# Recognition of a DsrE family protein by a nanobody

A binder that covers a greasy protein surface must also accommodate the polar groups set into it. On this DsrE family protein from Xanthomonadales, the site combined hydrophobic helix and strand residues with a tyrosine hydroxyl, an indole NH, backbone amides and charged side chains. The chemical problem was where to offer hydrocarbon and where a polar partner.

Target sequence: MIMRVSVMVLGAPAESSASRLALAVLEAAWAAGAELDTVFLYHKGTYAALNRARQNDEWRRWSQLASAAGLRCVVCRTAWLSQMGAAATEIVPPFRLGGLADWLGACERSDRVLRFGSLS

Starting nanobody: QVQLQESGGGLVQAGGSLRLSCAASGRTSSILYMGWFRQAPGTEREFVAAIDVDLGWLYYADSVKGRFTISIDKAKNTVYLQMNSLKPEDTAVYYCAALAALTGVLLRLYWGQGTQVTVSS

Predicted starting complex, target first:
Amino acid sequence: MIMRVSVMVLGAPAESSASRLALAVLEAAWAAGAELDTVFLYHKGTYAALNRARQNDEWRRWSQLASAAGLRCVVCRTAWLSQMGAAATEIVPPFRLGGLADWLGACERSDRVLRFGSLS
Amino acid sequence: QVQLQESGGGLVQAGGSLRLSCAASGRTSSILYMGWFRQAPGTEREFVAAIDVDLGWLYYADSVKGRFTISIDKAKNTVYLQMNSLKPEDTAVYYCAALAALTGVLLRLYWGQGTQVTVSS
């Protein structure tokens, strides 16, 4: 059986290791033959989708997983607006707005569901 | 482990109301999200509503917004779905779902056994 993996990221790249660890796990899983479903950016994890994040290697790694592995990169709309206000136009590809429905759907499709970071 | 038990399903006429309940037991402090999905014969299970237990944020499918209300009684570890203005299209088995932390990193989605809702025209 091919393992299918989804992850949630709760911490900002500049403030925690959450996004770095999520990338490492997804890259290792993909290299081991797993299918990748969704990364869901929640709470401060939404900062990974900021336009200014393009200056670090993490943005390139997300883009590679999206294009090569088909990873869906979803930013929670409610969390984004809570953190950034009305400035939704700053979201960079491969990230797209979505909601908890997308996340719970990913959880249903996945054999492994992982959370990196915490709300605080 | 988390166990989920739904109740409150039944037969109701179009335009009517039902209230579903889902009682959680076991490691309930590990629950991060609770919600409802539904599945009609021959279709895929579809999202209905969910609540983020910690933040209190509510989420609804477009097809039920304004008609359904999700709520939680944290003291009883029970989530409710108040379904108003029911339509025949709402006929389905309704499943309670909970996404819980098994470890600091690993999550698991738990399902109830389902409760039938039938809306007659």

Nothing here was measured: the structures were predicted, and every effect on binding was a computational judgment of the modelled interface. Numbering is sequential along each chain and follows no antibody scheme. Each mutant was made from the best design so far, called the parent.

## The strand edge, the helical face and Tyr42

L107F, in CDR3, greatly reduced predicted binding, and the parent was retained. The binder's Leu107 had lain against target Val113 and Arg115 while forming a backbone hydrogen bond to Val113. The mutant could not be placed with confidence. A rigid phenyl ring may have been too bulky where the two backbones approached closely.

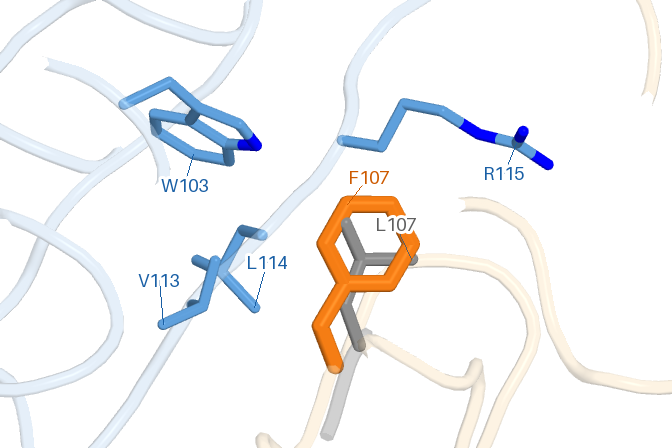
L107F beside target Trp103, Val113, Leu114 and Arg115, with the old side chain gray, the new one orange and target residues blue. Here and below, any dashes link polar atoms that lie close in one sampled model; a bond that most other predictions lack is treated as absent in the text.

L99M, also in CDR3, came out behind in the prediction and was dropped. Leucine had touched Trp103, Leu104 and Cys107 on a target helix, whereas methionine reached only Cys107. Binder Leu55 also lost contact with target Tyr42. The flexible, unbranched chain apparently covered less of the helix and offered nothing in return.

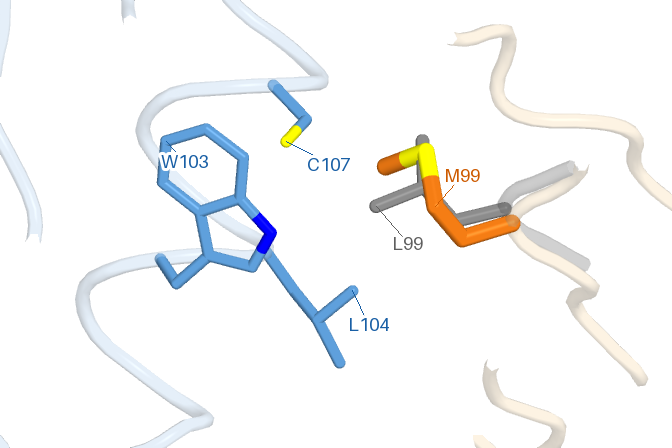
L99M with target Trp103, Leu104 and Cys107.

The CDR2 pair D52F/L55W reduced predicted binding sharply and was discarded. In the parent, Asp52 hydrogen-bonded to target Tyr42, and Leu55 rested against Tyr42 and the target's Leu119. No reliable arrangement emerged for the mutant. Removing a hydrogen-bond acceptor and adding two large rings were both plausible costs, but they could not be separated.

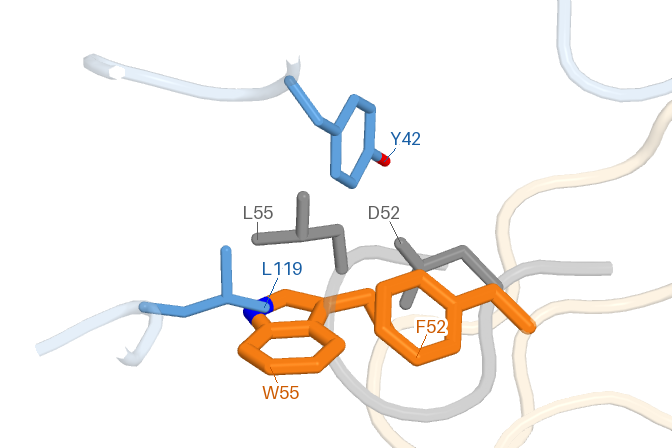
D52F/L55W with target Tyr42 and Leu119.

With L99N, predicted binding was improved, and this mutant became the parent. Asparagine gave up leucine's packing against target Trp103 and Cys107, kept Leu104 and formed a hydrogen bond to Trp103. Binder Tyr33 gained contact with that tryptophan too, although binder Phe47 and Leu55 left target Leu104 and Tyr42, respectively. An indole carries a hydrogen-bond donor, and satisfying it probably outweighed the lost hydrophobic contact.

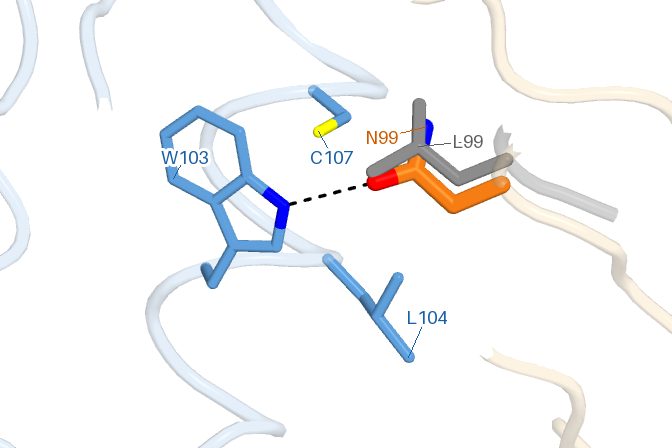
L99N with target Trp103, Leu104 and Cys107.

W57R/Y59R, in CDR2, came out far behind in the prediction and was not kept. Arg57 preserved tryptophan's contacts with target Tyr42, Thr78 and Ala79 but lost Ser82. Arg59 lost tyrosine's hydrogen bond to Tyr42 and its packing against target Cys76, Thr78 and Leu100, and lay near the target's Arg77. Lost aromatic packing and charge repulsion may both have contributed.

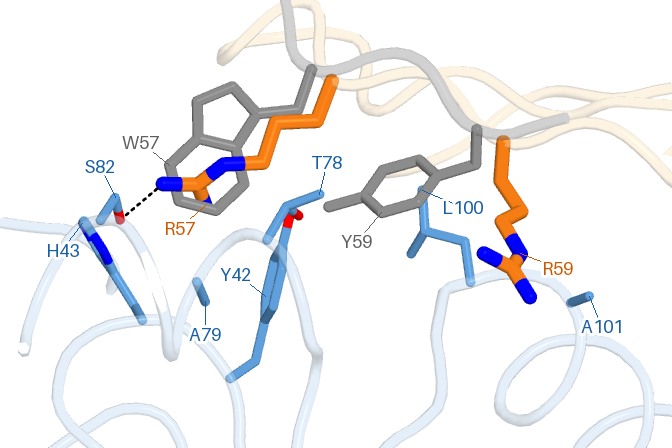
W57R/Y59R with target Tyr42, His43, Thr78, Ala79, Ser82, Leu100 and Ala101.

## The hydrophobic patch and its borders

Y33F, in CDR1, improved predicted binding and was carried forward. Both rings sat against target Met8, Tyr42, Leu100 and Trp103, and elsewhere binder Leu55 lost target Leu119. The contacts did not explain the gain. Shedding a hydroxyl that had no target partner in this parent may have eased burial of the ring.

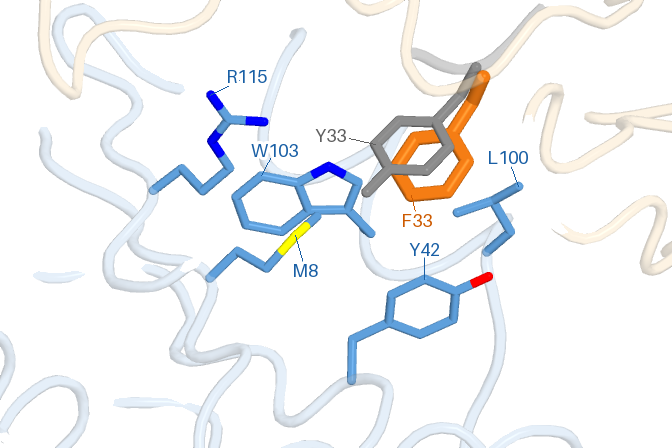
Y33F with target Met8, Tyr42, Leu100, Trp103 and Arg115.

For F33Y/A50L, predicted binding fell steeply, leaving the Phe33 parent in place. That ring and the small Ala50 of CDR2 had both touched target Leu100, and the mutant's position on the target was uncertain. Because tyrosine had already been accommodated at 33, crowding by Leu50 was the likelier cause, though it was never tested alone.

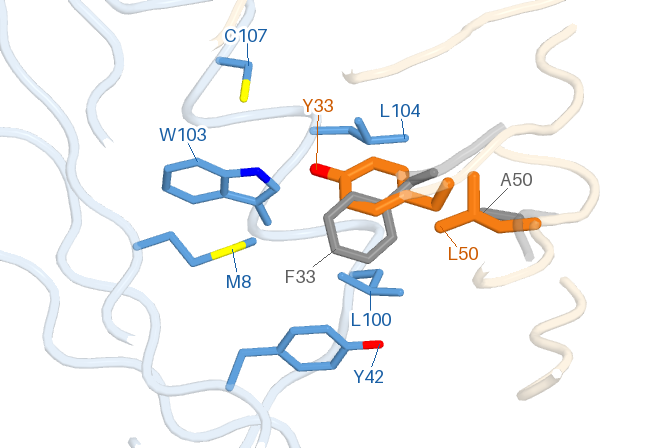
F33Y/A50L with target Met8, Tyr42, Leu100, Trp103, Leu104 and Cys107.

N99Y also fell far behind in the prediction and was set aside. Asparagine had hydrogen-bonded to target Trp103 and touched Leu104, but tyrosine yielded no trustworthy model of the complex. Although a phenol can form hydrogen bonds, its large ring probably did not fit against this helix.

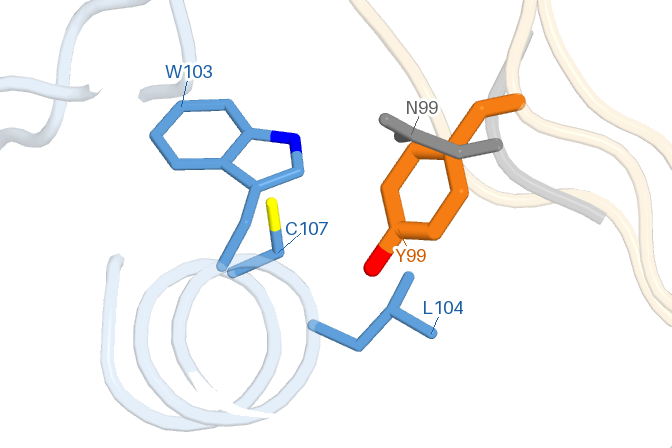
N99Y with target Trp103, Leu104 and Cys107.

Predicted binding was essentially unchanged by L55D, so the parent stood. This CDR2 leucine had only grazed target Tyr42 and His43, whereas aspartate hydrogen-bonded to His43. Binder Trp57 also gained contact with His43, while binder Asp52 stopped packing against Tyr42. The gains may simply have offset that loss and the cost of taking water away from a carboxylate.

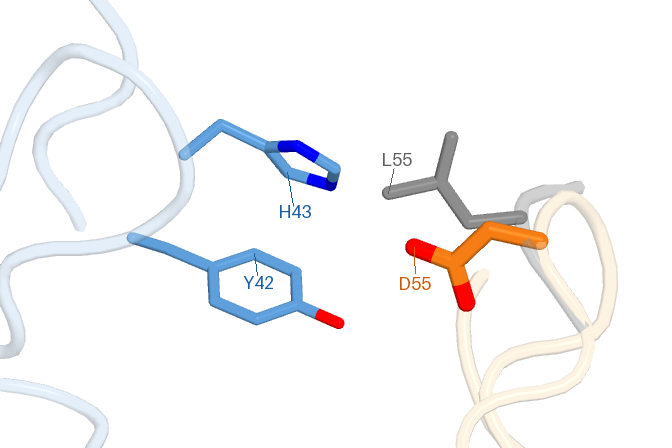
L55D with target Tyr42 and His43.

F33L reduced predicted binding and was not adopted. Phenylalanine had spanned target Met8, Tyr42, Leu100 and Trp103, but leucine held only Leu100. Binder Leu55 regained target Leu119, evidently without making up the difference. Hydrophobicity alone seemed insufficient here, and the patch appeared to need the breadth of an aromatic ring.

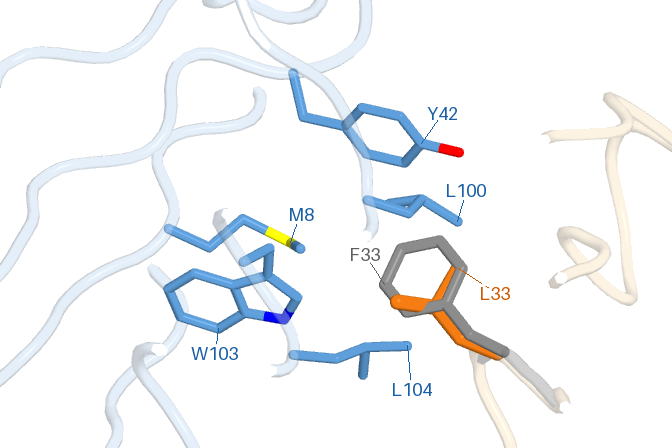
F33L with target Met8, Tyr42, Leu100, Trp103 and Leu104.

## Charges near Arg115 and Trp103

L32E/L102I came out well behind in the prediction and went no further. In CDR1, Glu32 kept leucine's packing against target Arg115 and added a salt bridge, and binder Val105 gained contact with the same arginine. Position 102, in CDR3, had no stable target contact before or after. However, binder Phe33 lost target Trp103, and binder Ala50 lost target Leu100. Either mutation might have shifted the loops, and the ion pair did not rescue the mutant.

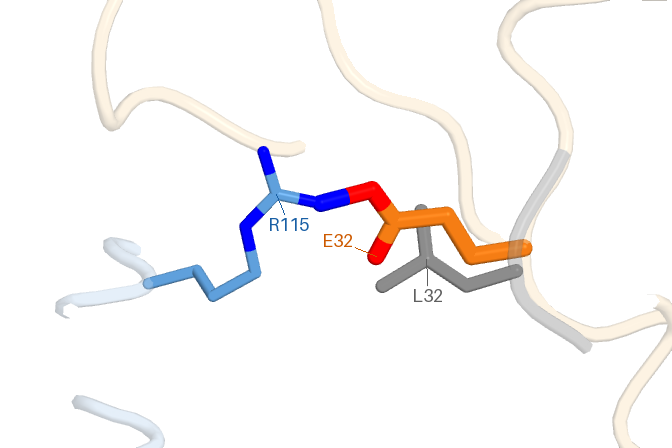
L32E with target Arg115.

N99E left predicted binding about level, and Asn99 was retained. Glutamate kept the hydrogen bond to target Trp103 and the contact with Leu104, and also packed against the tryptophan. Binder Leu55 regained target Leu119, while binder Phe33 and Ala50 lost Trp103 and Leu100 on the target, respectively. The position thus seemed to tolerate either an amide or a carboxylate as its acceptor.

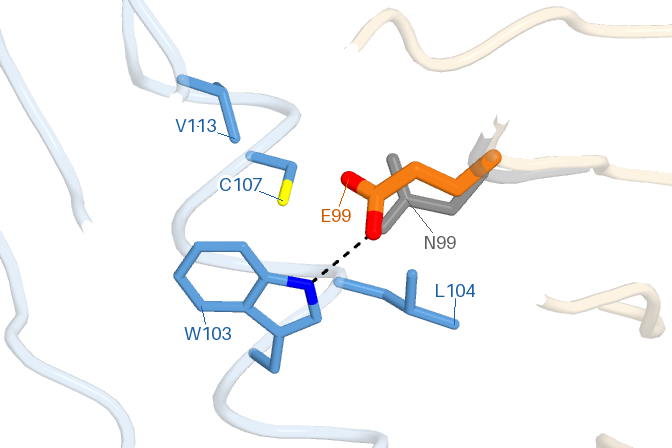
N99E with target Trp103, Leu104, Cys107 and Val113.

A101D, in CDR3, made no clear difference to predicted binding and was not carried forward. The binder's alanine had scarcely reached target Arg115, whereas aspartate formed a salt bridge with it. Ion pairs often gain little over the hydration they replace, which may have been the case here.

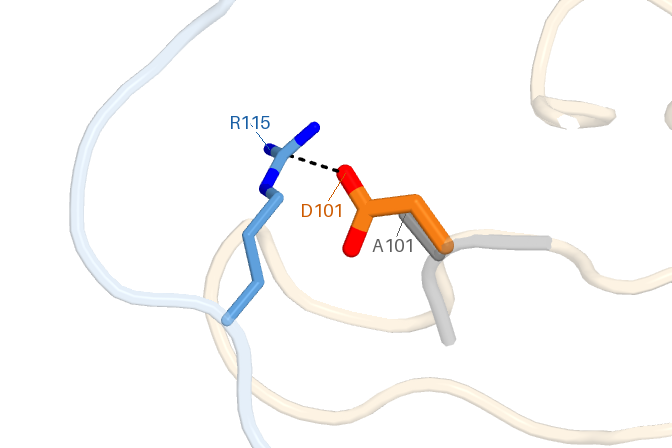
A101D with target Arg115.

With G56L/N99D, predicted binding was greatly reduced, and the parent was kept. Like asparagine, Asp99 hydrogen-bonded to target Trp103 and touched Leu104. Position 56, in CDR2, made no lasting target contact as either residue, so the contacts gave no explanation. Glycine permits backbone angles that leucine disfavors, and its loss may have strained the loop, but a cost from the short, charged aspartate could not be excluded.

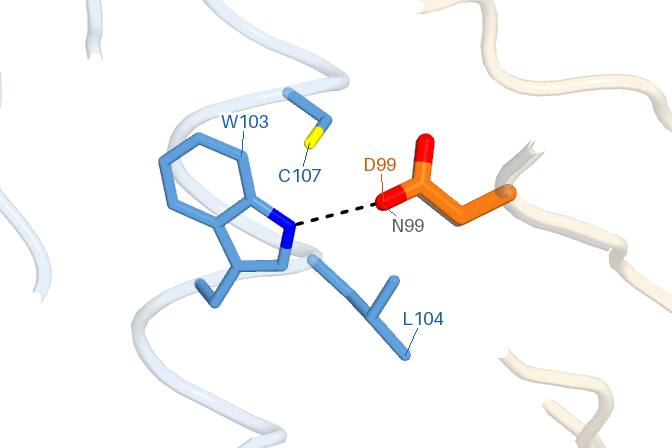
N99D with target Trp103, Leu104 and Cys107.

F33Y/A101R came out ahead in the prediction and became the parent. Tyr33 kept the ring's contacts with target Met8, Tyr42, Leu100 and Trp103, and now hydrogen-bonded to Arg115. Binder Arg101 placed a like charge near Arg115, which alanine had only brushed. Binder Leu55 regained target Leu119, while binder Ala50 and Leu107 lost their packing against target Leu100 and Val113, respectively.

A partner for the hydroxyl could explain why tyrosine was acceptable here when its removal had helped earlier. Yet Arg101 was never tested alone, and its contacts suggested no benefit, so neither mutation could be credited separately.

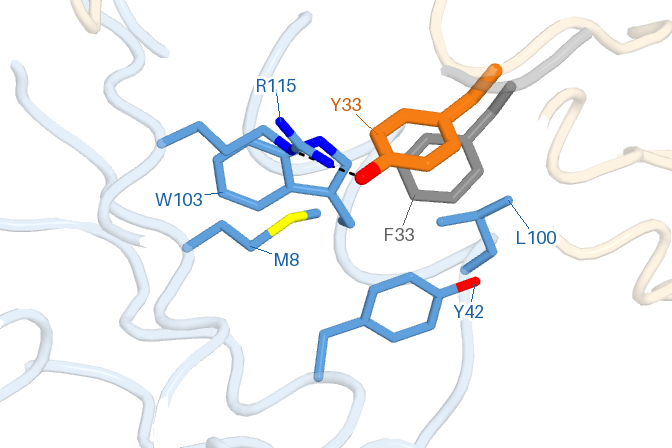
F33Y with target Met8, Tyr42, Leu100, Trp103 and Arg115.

## The assembled interface

The F33Y/A101R mutant was the best design overall, with a confidently modelled interface and predicted binding far better than at the start. Since position 33 had returned to tyrosine, its net change was only L99N/A101R.

Final nanobody: QVQLQESGGGLVQAGGSLRLSCAASGRTSSILYMGWFRQAPGTEREFVAAIDVDLGWLYYADSVKGRFTISIDKAKNTVYLQMNSLKPEDTAVYYCAANARLTGVLLRLYWGQGTQVTVSS

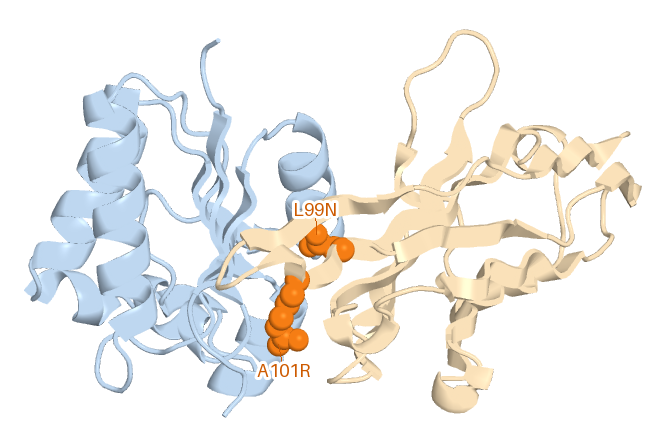
The final complex, with the target pale blue, the binder pale orange and side chains that differ from the start shown as orange spheres.

The predictions favored an aromatic ring at binder position 33 over target Met8, Tyr42, Leu100 and Trp103, with tyrosine doing best when accompanied by Arg101 and bonded to target Arg115. At 99 they favored a modestly sized acceptor, asparagine or glutamate, for target Trp103. The preferred designs retained Asp52, Trp57 and Tyr59 around target Tyr42, along with Val105 and Leu107, whose backbones paired with the target strand at Arg115 and Val113.

The predictions disfavored aromatic bulk at 99 or 107, methionine at 99 and leucine at 33. On the weaker evidence of paired mutations, they also argued against enlarging Ala50 or Gly56, putting rings at 52 and 55, or putting arginines at 57 and 59. Added salt bridges to target Arg115 brought no predicted gain, and the models favored well-fitted packing with hydrogen bonds to the polar groups within it.